# Substitutions in a minibinder against WtpC

The target is the molybdate/tungstate import ATP-binding protein WtpC.

Target sequence: MISVKNVTKFFDDLKALDGVTFEVERGESCAIIGPSGCGKSTLLLIIAGILKPSEGEVKVDGNAVNSPLRSAALILQDFGLFPWKTVYDNVALGLRLRGVDRETEKKKIKELLKKFGLIGFERAYPKQLSGGMKQRVAIARAIAIEPQILLMDEPLSSLDALSREEMQNFLLKLWKETGTTMVLVTHSIEEAVFLGKKIIVLTERPGKIKAVVENEEAGDENYRHEEVFFERCKLLRQIIRAT

Starting binder: DEEIKKIFREDLEYMESYKEEKGFSSENLNNTIEMLKEQLKGDLTDQDKIYELIYSTIVIYEIKRHDQ

Computed backbone of the complex, before any changes:
Amino acid sequence: MISVKNVTKFFDDLKALDGVTFEVERGESCAIIGPSGCGKSTLLLIIAGILKPSEGEVKVDGNAVNSPLRSAALILQDFGLFPWKTVYDNVALGLRLRGVDRETEKKKIKELLKKFGLIGFERAYPKQLSGGMKQRVAIARAIAIEPQILLMDEPLSSLDALSREEMQNFLLKLWKETGTTMVLVTHSIEEAVFLGKKIIVLTERPGKIKAVVENEEAGDENYRHEEVFFERCKLLRQIIRAT
Amino acid sequence: DEEIKKIFREDLEYMESYKEEKGFSSENLNNTIEMLKEQLKGDLTDQDKIYELIYSTIVIYEIKRHDQ
């Protein structure tokens, strides 16, 4: 469980976040949306322990977050693959840094690459991959360490429409299979409704909680075709536009 | 431990080369370079390894945006 309590963040005189409070349950998917510049990415980095809040606190499983979390994995916009490392080496990096023995590493990476449709690309470099393949490598790297929390900042924004939908389905399947607690920052209302069982809406800067929307229907690929989905998207558009 | 330090050195070499060749500088890039240099002076702790992964990844995201 992630507990965000009264989180305020200043960058010099600029107030980026103002008194943000919400919780994410274990195994829950949470989407965070709001206007450009509202502090969504700042909030994600505070949860990850990369940025310190100016006021308030974040707790993970009852423990205050004061430094980068070992139990969390972070996926940022534009894939973040190390261009001088192969697909294999990118995916294995976290296990290797943790000193996992070579035989265990090889077995785990083989299983991940098979699951992610990357068999045969082990020695390829990122520049040799499609955008969808790059994103699969980035996700595989993140889950290789078996994180309890997956934090994603606009993870699909660099993909074309077809690749984005395929990756959304892939993320949904991954979430169901791993039971990982997921926090997704996005500007896309449709993406938030498709992936997030809980949706946090922030105001314009300084970012405050504008709404918390429960979206229990999330978790099914067919949801994006159902009338309830479009009704929920309309609701979120109304909330975001309201003054 | 020496294999892990090789990873740190490779990442550091790339970042220093990018900074020099592209004339790019940022707080994250500079801080990460100094962090890796300091970490390489002694035995690596578990915290050092967590920090290398996280902050090197952040720097790569910045570098990719700068190249675009």

Every structure and outcome here comes from computation, and none from measurement.

## Lys64→Phe

What happens to binding in the Lys64→Phe mutant?

Result: It likely stays put. Both side chains, on the binder's third helix, rest against target Asp78. Phenylalanine removes a positive charge near target Lys134, but with no net benefit, so the starting binder remains the working design.

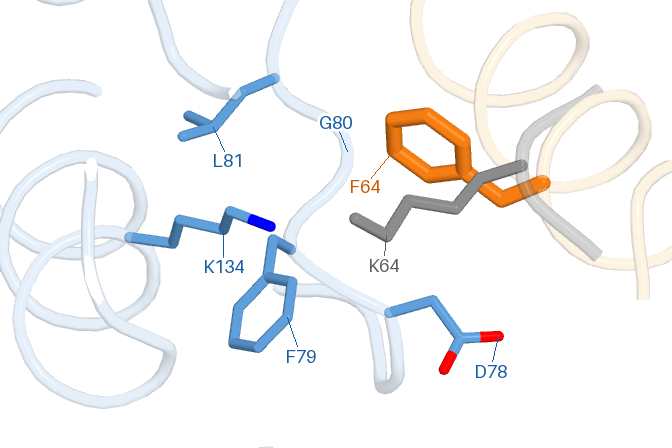
Lys64→Phe near target Asp78 and Lys134, with the old side chain gray, the new one orange and target residues blue. In every panel, a dashed line is a polar contact in that particular model; the discussion ignores those that don't recur across predictions.

## Tyr61→Asp

How would you describe the impact of Tyr61→Asp on binding?

Result: Strongly positive, most likely. Tyrosine lies along the target loop from Leu76 to Gly80, hydrogen-bonding to the backbone of Leu76 and Phe79. Aspartate bonds to the backbone of Asp78 and Phe79, and binder Glu10 gains a salt bridge to target Lys85.

Backbone NH groups suit a carboxylate, which may outweigh repulsion from target Asp78. This mutant becomes the working design.

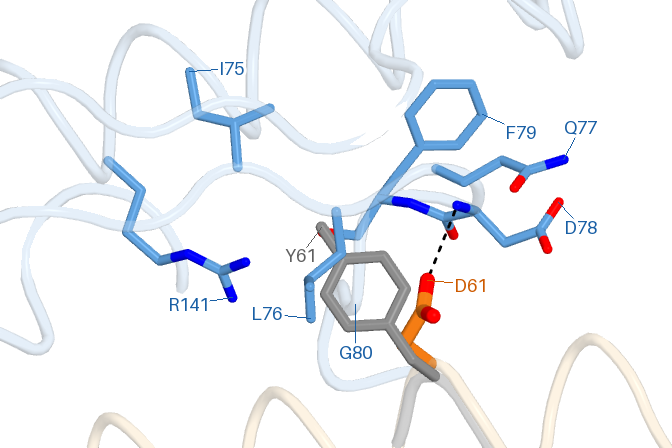
Tyr61→Asp beside target Leu76, Asp78, Phe79 and Gly80.

## Ile7→Lys

How does predicted affinity change with Ile7→Lys?

Result: It falls sharply. Ile7, on the binder's first helix, sits against target Leu93 and Leu97. The mutant cannot be placed reliably, so its contacts are unknown, but a charge is plausibly unwelcome on this oily patch. Ile7 stays.

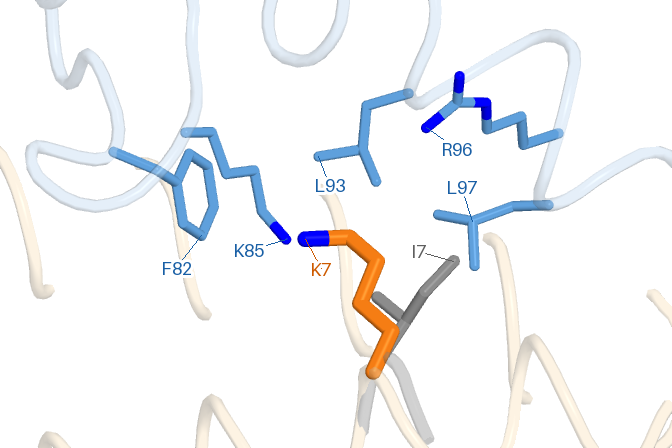
Ile7→Lys overlaid on the working design's pose, near target Leu93, Arg96 and Leu97.

## Leu53→Tyr

Consider Leu53→Tyr. Does it raise, lower or preserve binding?

Result: It is predicted to lower it. Leucine meets target Leu93 and Leu97, while tyrosine also reaches Gly94 and Arg141. Despite the added contacts, the bulky, polar-tipped ring may fit less comfortably, and leucine is retained.

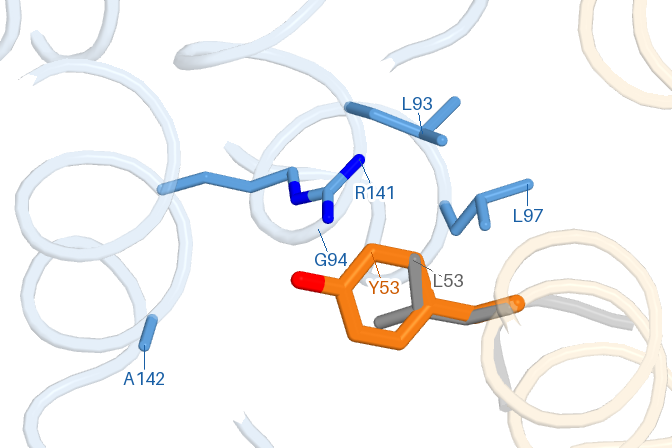
Leu53→Tyr among target Leu93, Gly94, Leu97 and Arg141.

## Ile7→Ala and Lys64→Met

What happens to binding with both Ile7→Ala and Lys64→Met?

Result: It likely goes down. Alanine gives up target Leu93 and Leu97 and only grazes Lys85. Lys64 leans on target Pro83 in the working design, whereas methionine just brushes Pro83 and Asp78. Binder Glu10 also loses its salt bridge.

Lost hydrophobic packing is a plausible cause, though the two effects cannot be separated. Neither substitution is kept.

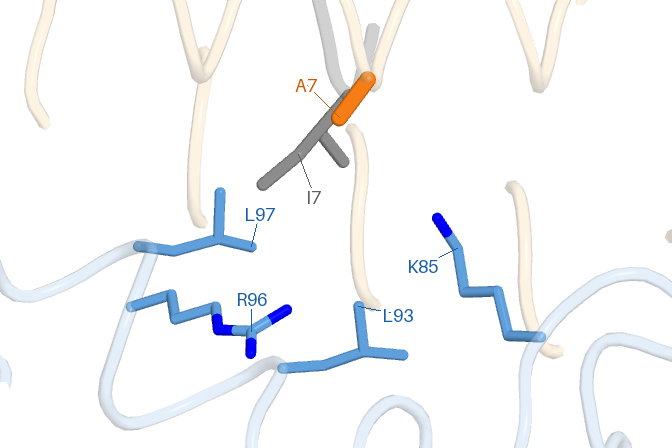
Ile7→Ala near target Lys85, Leu93 and Leu97.

## Glu52→Met

What is the impact of Glu52→Met on binding?

Result: Negligible, most likely. Glutamate only skims target Leu97, and methionine finds no lasting partner. Elsewhere, new hydrogen bonds to the target backbone may offset lost contacts with target Leu97 and Lys85. The working design is unchanged.

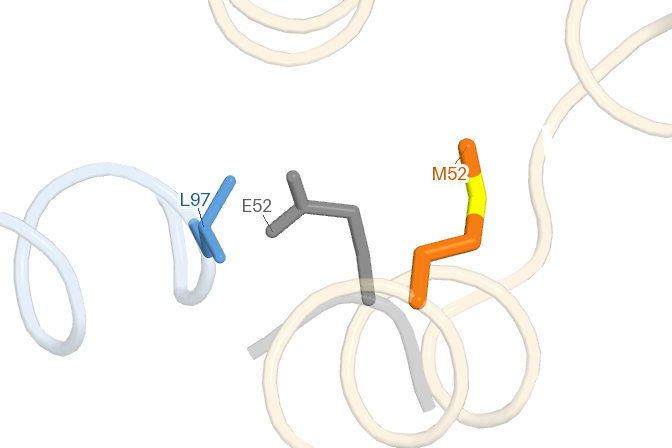
Glu52→Met beside target Leu97.

## Glu3→His

What change in predicted affinity follows from Glu3→His?

Result: Predicted affinity falls. Binder Glu3 forms a salt bridge with target Arg102, while the mostly neutral histidine makes no stable contact. Losing that charge pair probably explains the drop, and Glu3 stays.

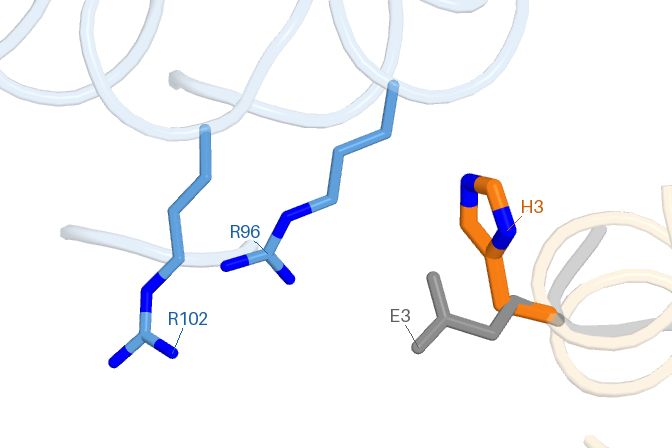
Glu3→His near target Arg96 and Arg102.

## Ile54→His and Ile60→Ala

Consider Ile54→His with Ile60→Ala. Does the pair raise, lower or preserve binding?

Result: It is expected to raise it. Histidine keeps isoleucine's contacts with target Ile50 and Pro68 and adds a hydrogen bond to the backbone of Ala72. Alanine stays against target Gly80 and Phe82 but lets go of Trp84. Binder Asp61 gains a backbone hydrogen bond from target Gly80, and binder Asp11 bonds to Trp84.

The histidine's bond may help, or the smaller alanine may let the helix settle against the loop. Neither is tested alone, and both enter the working design.

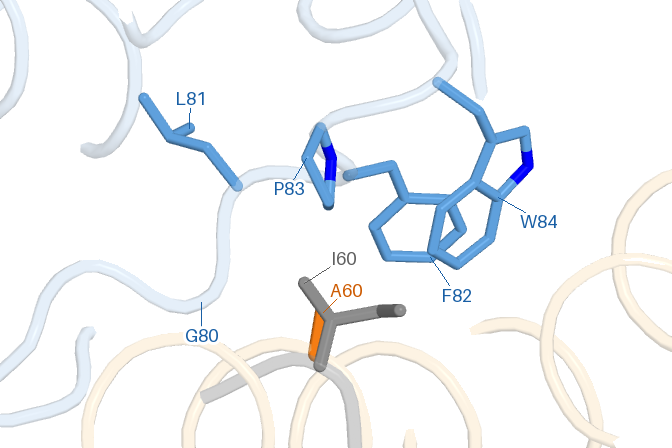
Ile60→Ala beside target Gly80, Phe82 and Trp84.

## Ile50→Thr

What happens to binding in the binder's Ile50→Thr mutant?

Result: It likely stays put. Both side chains touch target Pro68 and Arg70, suggesting that this spot tolerates some polarity. Binder His54 gains a hydrogen bond to the backbone of target Leu69 without evident benefit. The substitution is not kept.

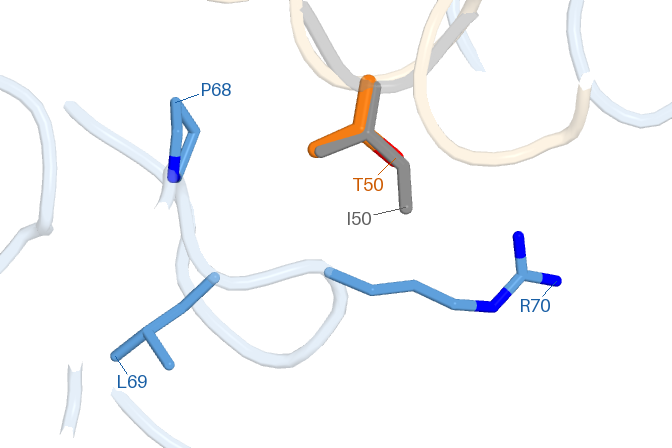
Binder Ile50→Thr near target Pro68, Leu69 and Arg70.

## Tyr14→Asn

How would you describe the impact of Tyr14→Asn?

Result: Negligible, most likely. Tyrosine covers target Pro83 and Trp84, while asparagine reaches only Trp84. Binder Met15 and Ile63 pick up contact with that tryptophan, perhaps compensating. The working design keeps Tyr14.

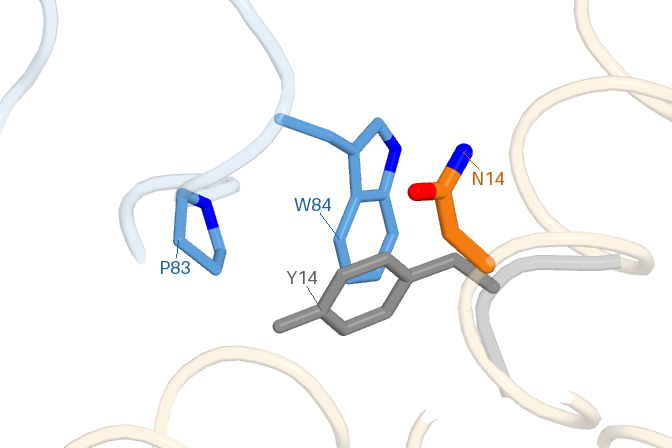
Tyr14→Asn beside target Pro83 and Trp84.

## Lys64→Ala

How does predicted affinity respond to Lys64→Ala?

Result: It rises. Lysine now lies against target Asp78, close to the like charge of Lys134. Alanine hardly reaches Asp78, and binder Glu52 gains contact with target Leu97.

Charge relief alone seems insufficient, since phenylalanine also removes the charge and brings no gain. Small size may matter too, or the intervening substitutions may have changed the setting. Ala64 joins the working design.

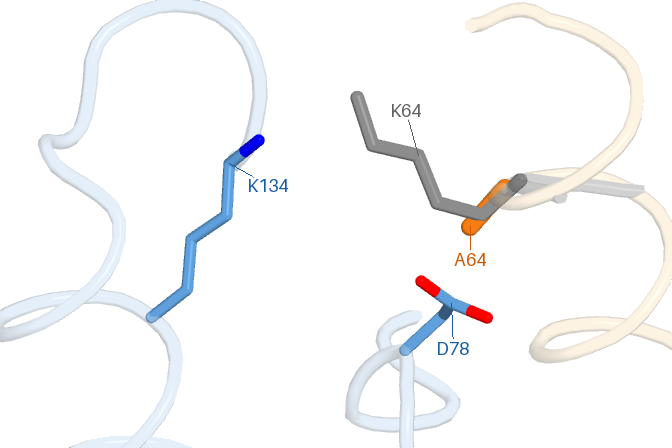
Lys64→Ala near target Asp78 and Lys134.

## Tyr51→Leu and Asp61→Leu

Do Tyr51→Leu and Asp61→Leu together raise, lower or preserve binding?

Result: They are predicted to lower it greatly. The binder shifts on the target: position 51 moves from target Ser67 and Pro68 to Arg70, and position 61 leaves Asp78, Phe79 and Gly80 for Phe82 and Trp84.

Leucine's side chain cannot replace aspartate's hydrogen bonds, a likely cause, though Tyr51→Leu may contribute. Both are dropped.

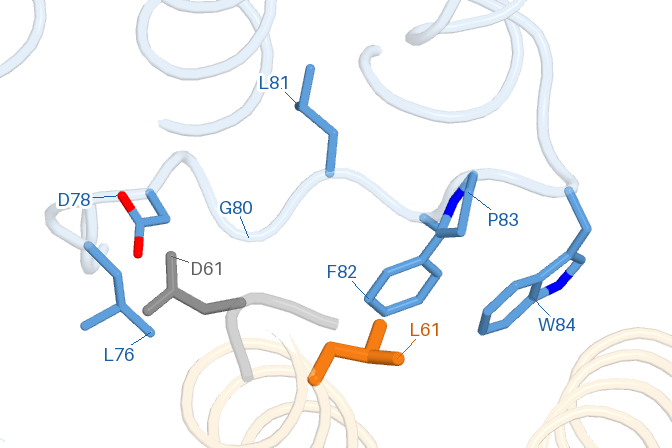
Asp61→Leu with target Asp78, Gly80, Phe82 and Trp84.

## Ser56→Tyr

What happens to binding in the Ser56→Tyr mutant?

Result: It likely goes down steeply. Serine tucks against target Phe82, and tyrosine extends to Leu93 as well. Meanwhile binder Ile7 loses target Arg96 and Leu97, and binder Asp11 loses Phe82. The ring may wedge the first helix away, and Ser56 stays.

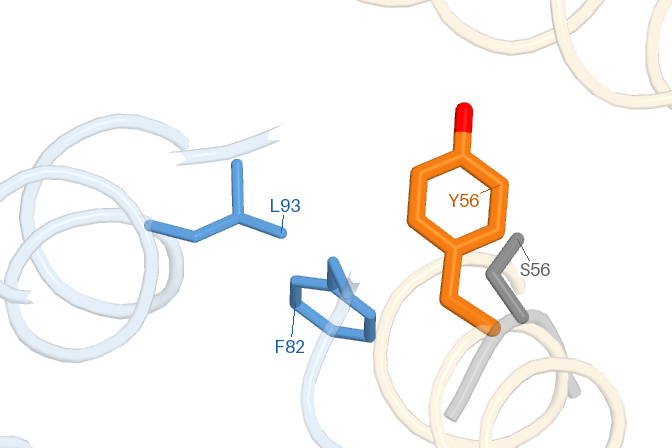
Ser56→Tyr beside target Phe82 and Leu93.

## Tyr51→Phe

What impact does Tyr51→Phe have on binding?

Result: Very little, most likely. Either ring rests on target Ser67 and Pro68, so the hydroxyl appears dispensable. Tyr51 remains in the working design.

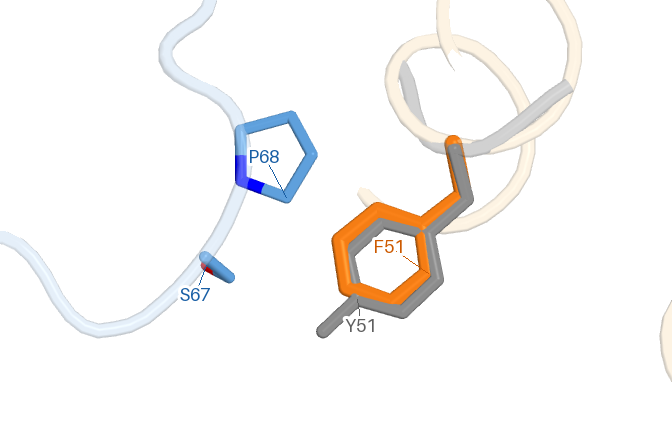
Tyr51→Phe against target Ser67 and Pro68.

## Glu52→Tyr and Gln68→Arg

How does predicted affinity change with Glu52→Tyr and Gln68→Arg?

Result: It holds steady. Tyrosine adds target Leu93 to glutamate's contact with Leu97, and arginine replaces a hydrogen bond to target Asp78 with a salt bridge. Binder Ile7 trades target Arg96 and Leu97 for Leu93, possibly cancelling any gain. Neither substitution is carried forward.

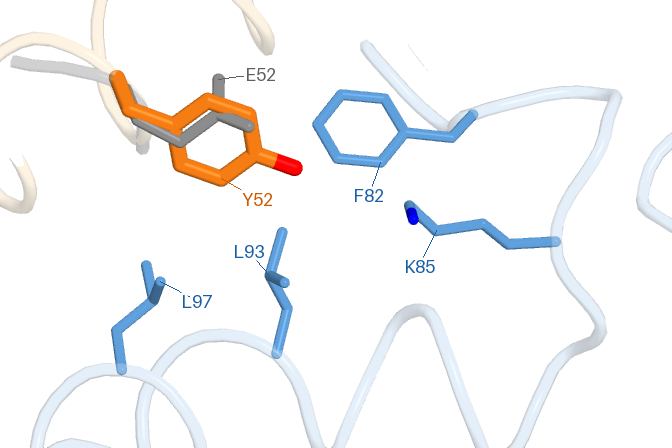
Glu52→Tyr near target Leu93 and Leu97.

## Ile4→Tyr and Ile63→Phe

Consider Ile4→Tyr with Ile63→Phe. Does the pair raise, lower or preserve binding?

Result: It is expected to preserve it. Tyrosine keeps the contact with target Leu97 and hydrogen-bonds to the backbone of Gly99. Phenylalanine meets target Trp84, where isoleucine only grazes Pro83. Binder Glu52 loses Leu97, but the contacts do not clearly explain the lack of gain. The pair is not kept.

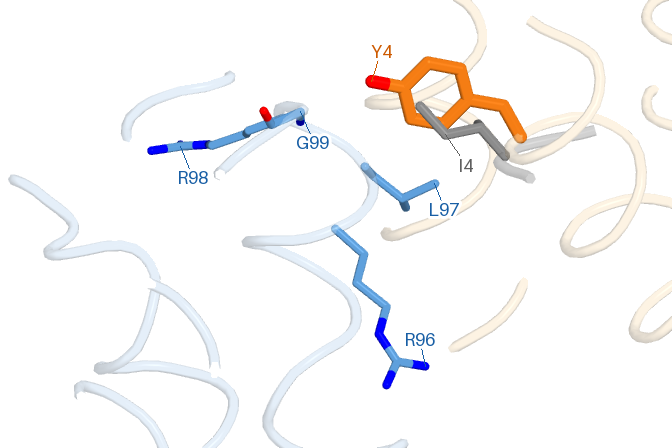
Ile4→Tyr beside target Leu97 and Gly99.

## The final design

The best design carries Ile54→His, Ile60→Ala, Tyr61→Asp and Lys64→Ala. Its interface is modelled with confidence, and its predicted binding is far better than the starting binder's.

Final sequence: DEEIKKIFREDLEYMESYKEEKGFSSENLNNTIEMLKEQLKGDLTDQDKIYELHYSTIVADEIARHDQ

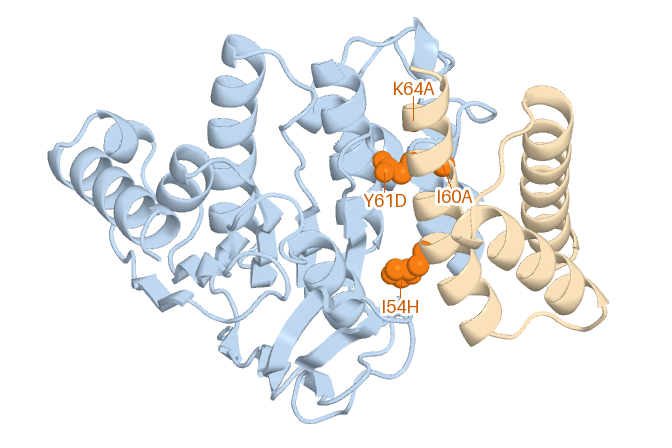
The final complex, with the target pale blue, the binder pale orange and side chains that differ from the start as orange spheres.

## What WtpC wants from a binder

The predictions favor aspartate at binder position 61, accepting hydrogen bonds from the backbone of target Asp78, Phe79 and Gly80. At the target helix bearing Leu93 and Leu97, they favor aliphatic side chains, binder Ile7 and Leu53, with Glu3 pairing with target Arg102 nearby.

They also favor small residues at binder positions 56 and 64, and His54 with Ala60 as a pair. Binder positions 14, 50 and 52 tolerate the changes tried, and 51 accepts phenylalanine as well as tyrosine.

The choices to avoid are lysine at binder position 7, bulky rings at 53 or 56, losing the acid at 3 and, probably, a hydrophobic side chain at 61.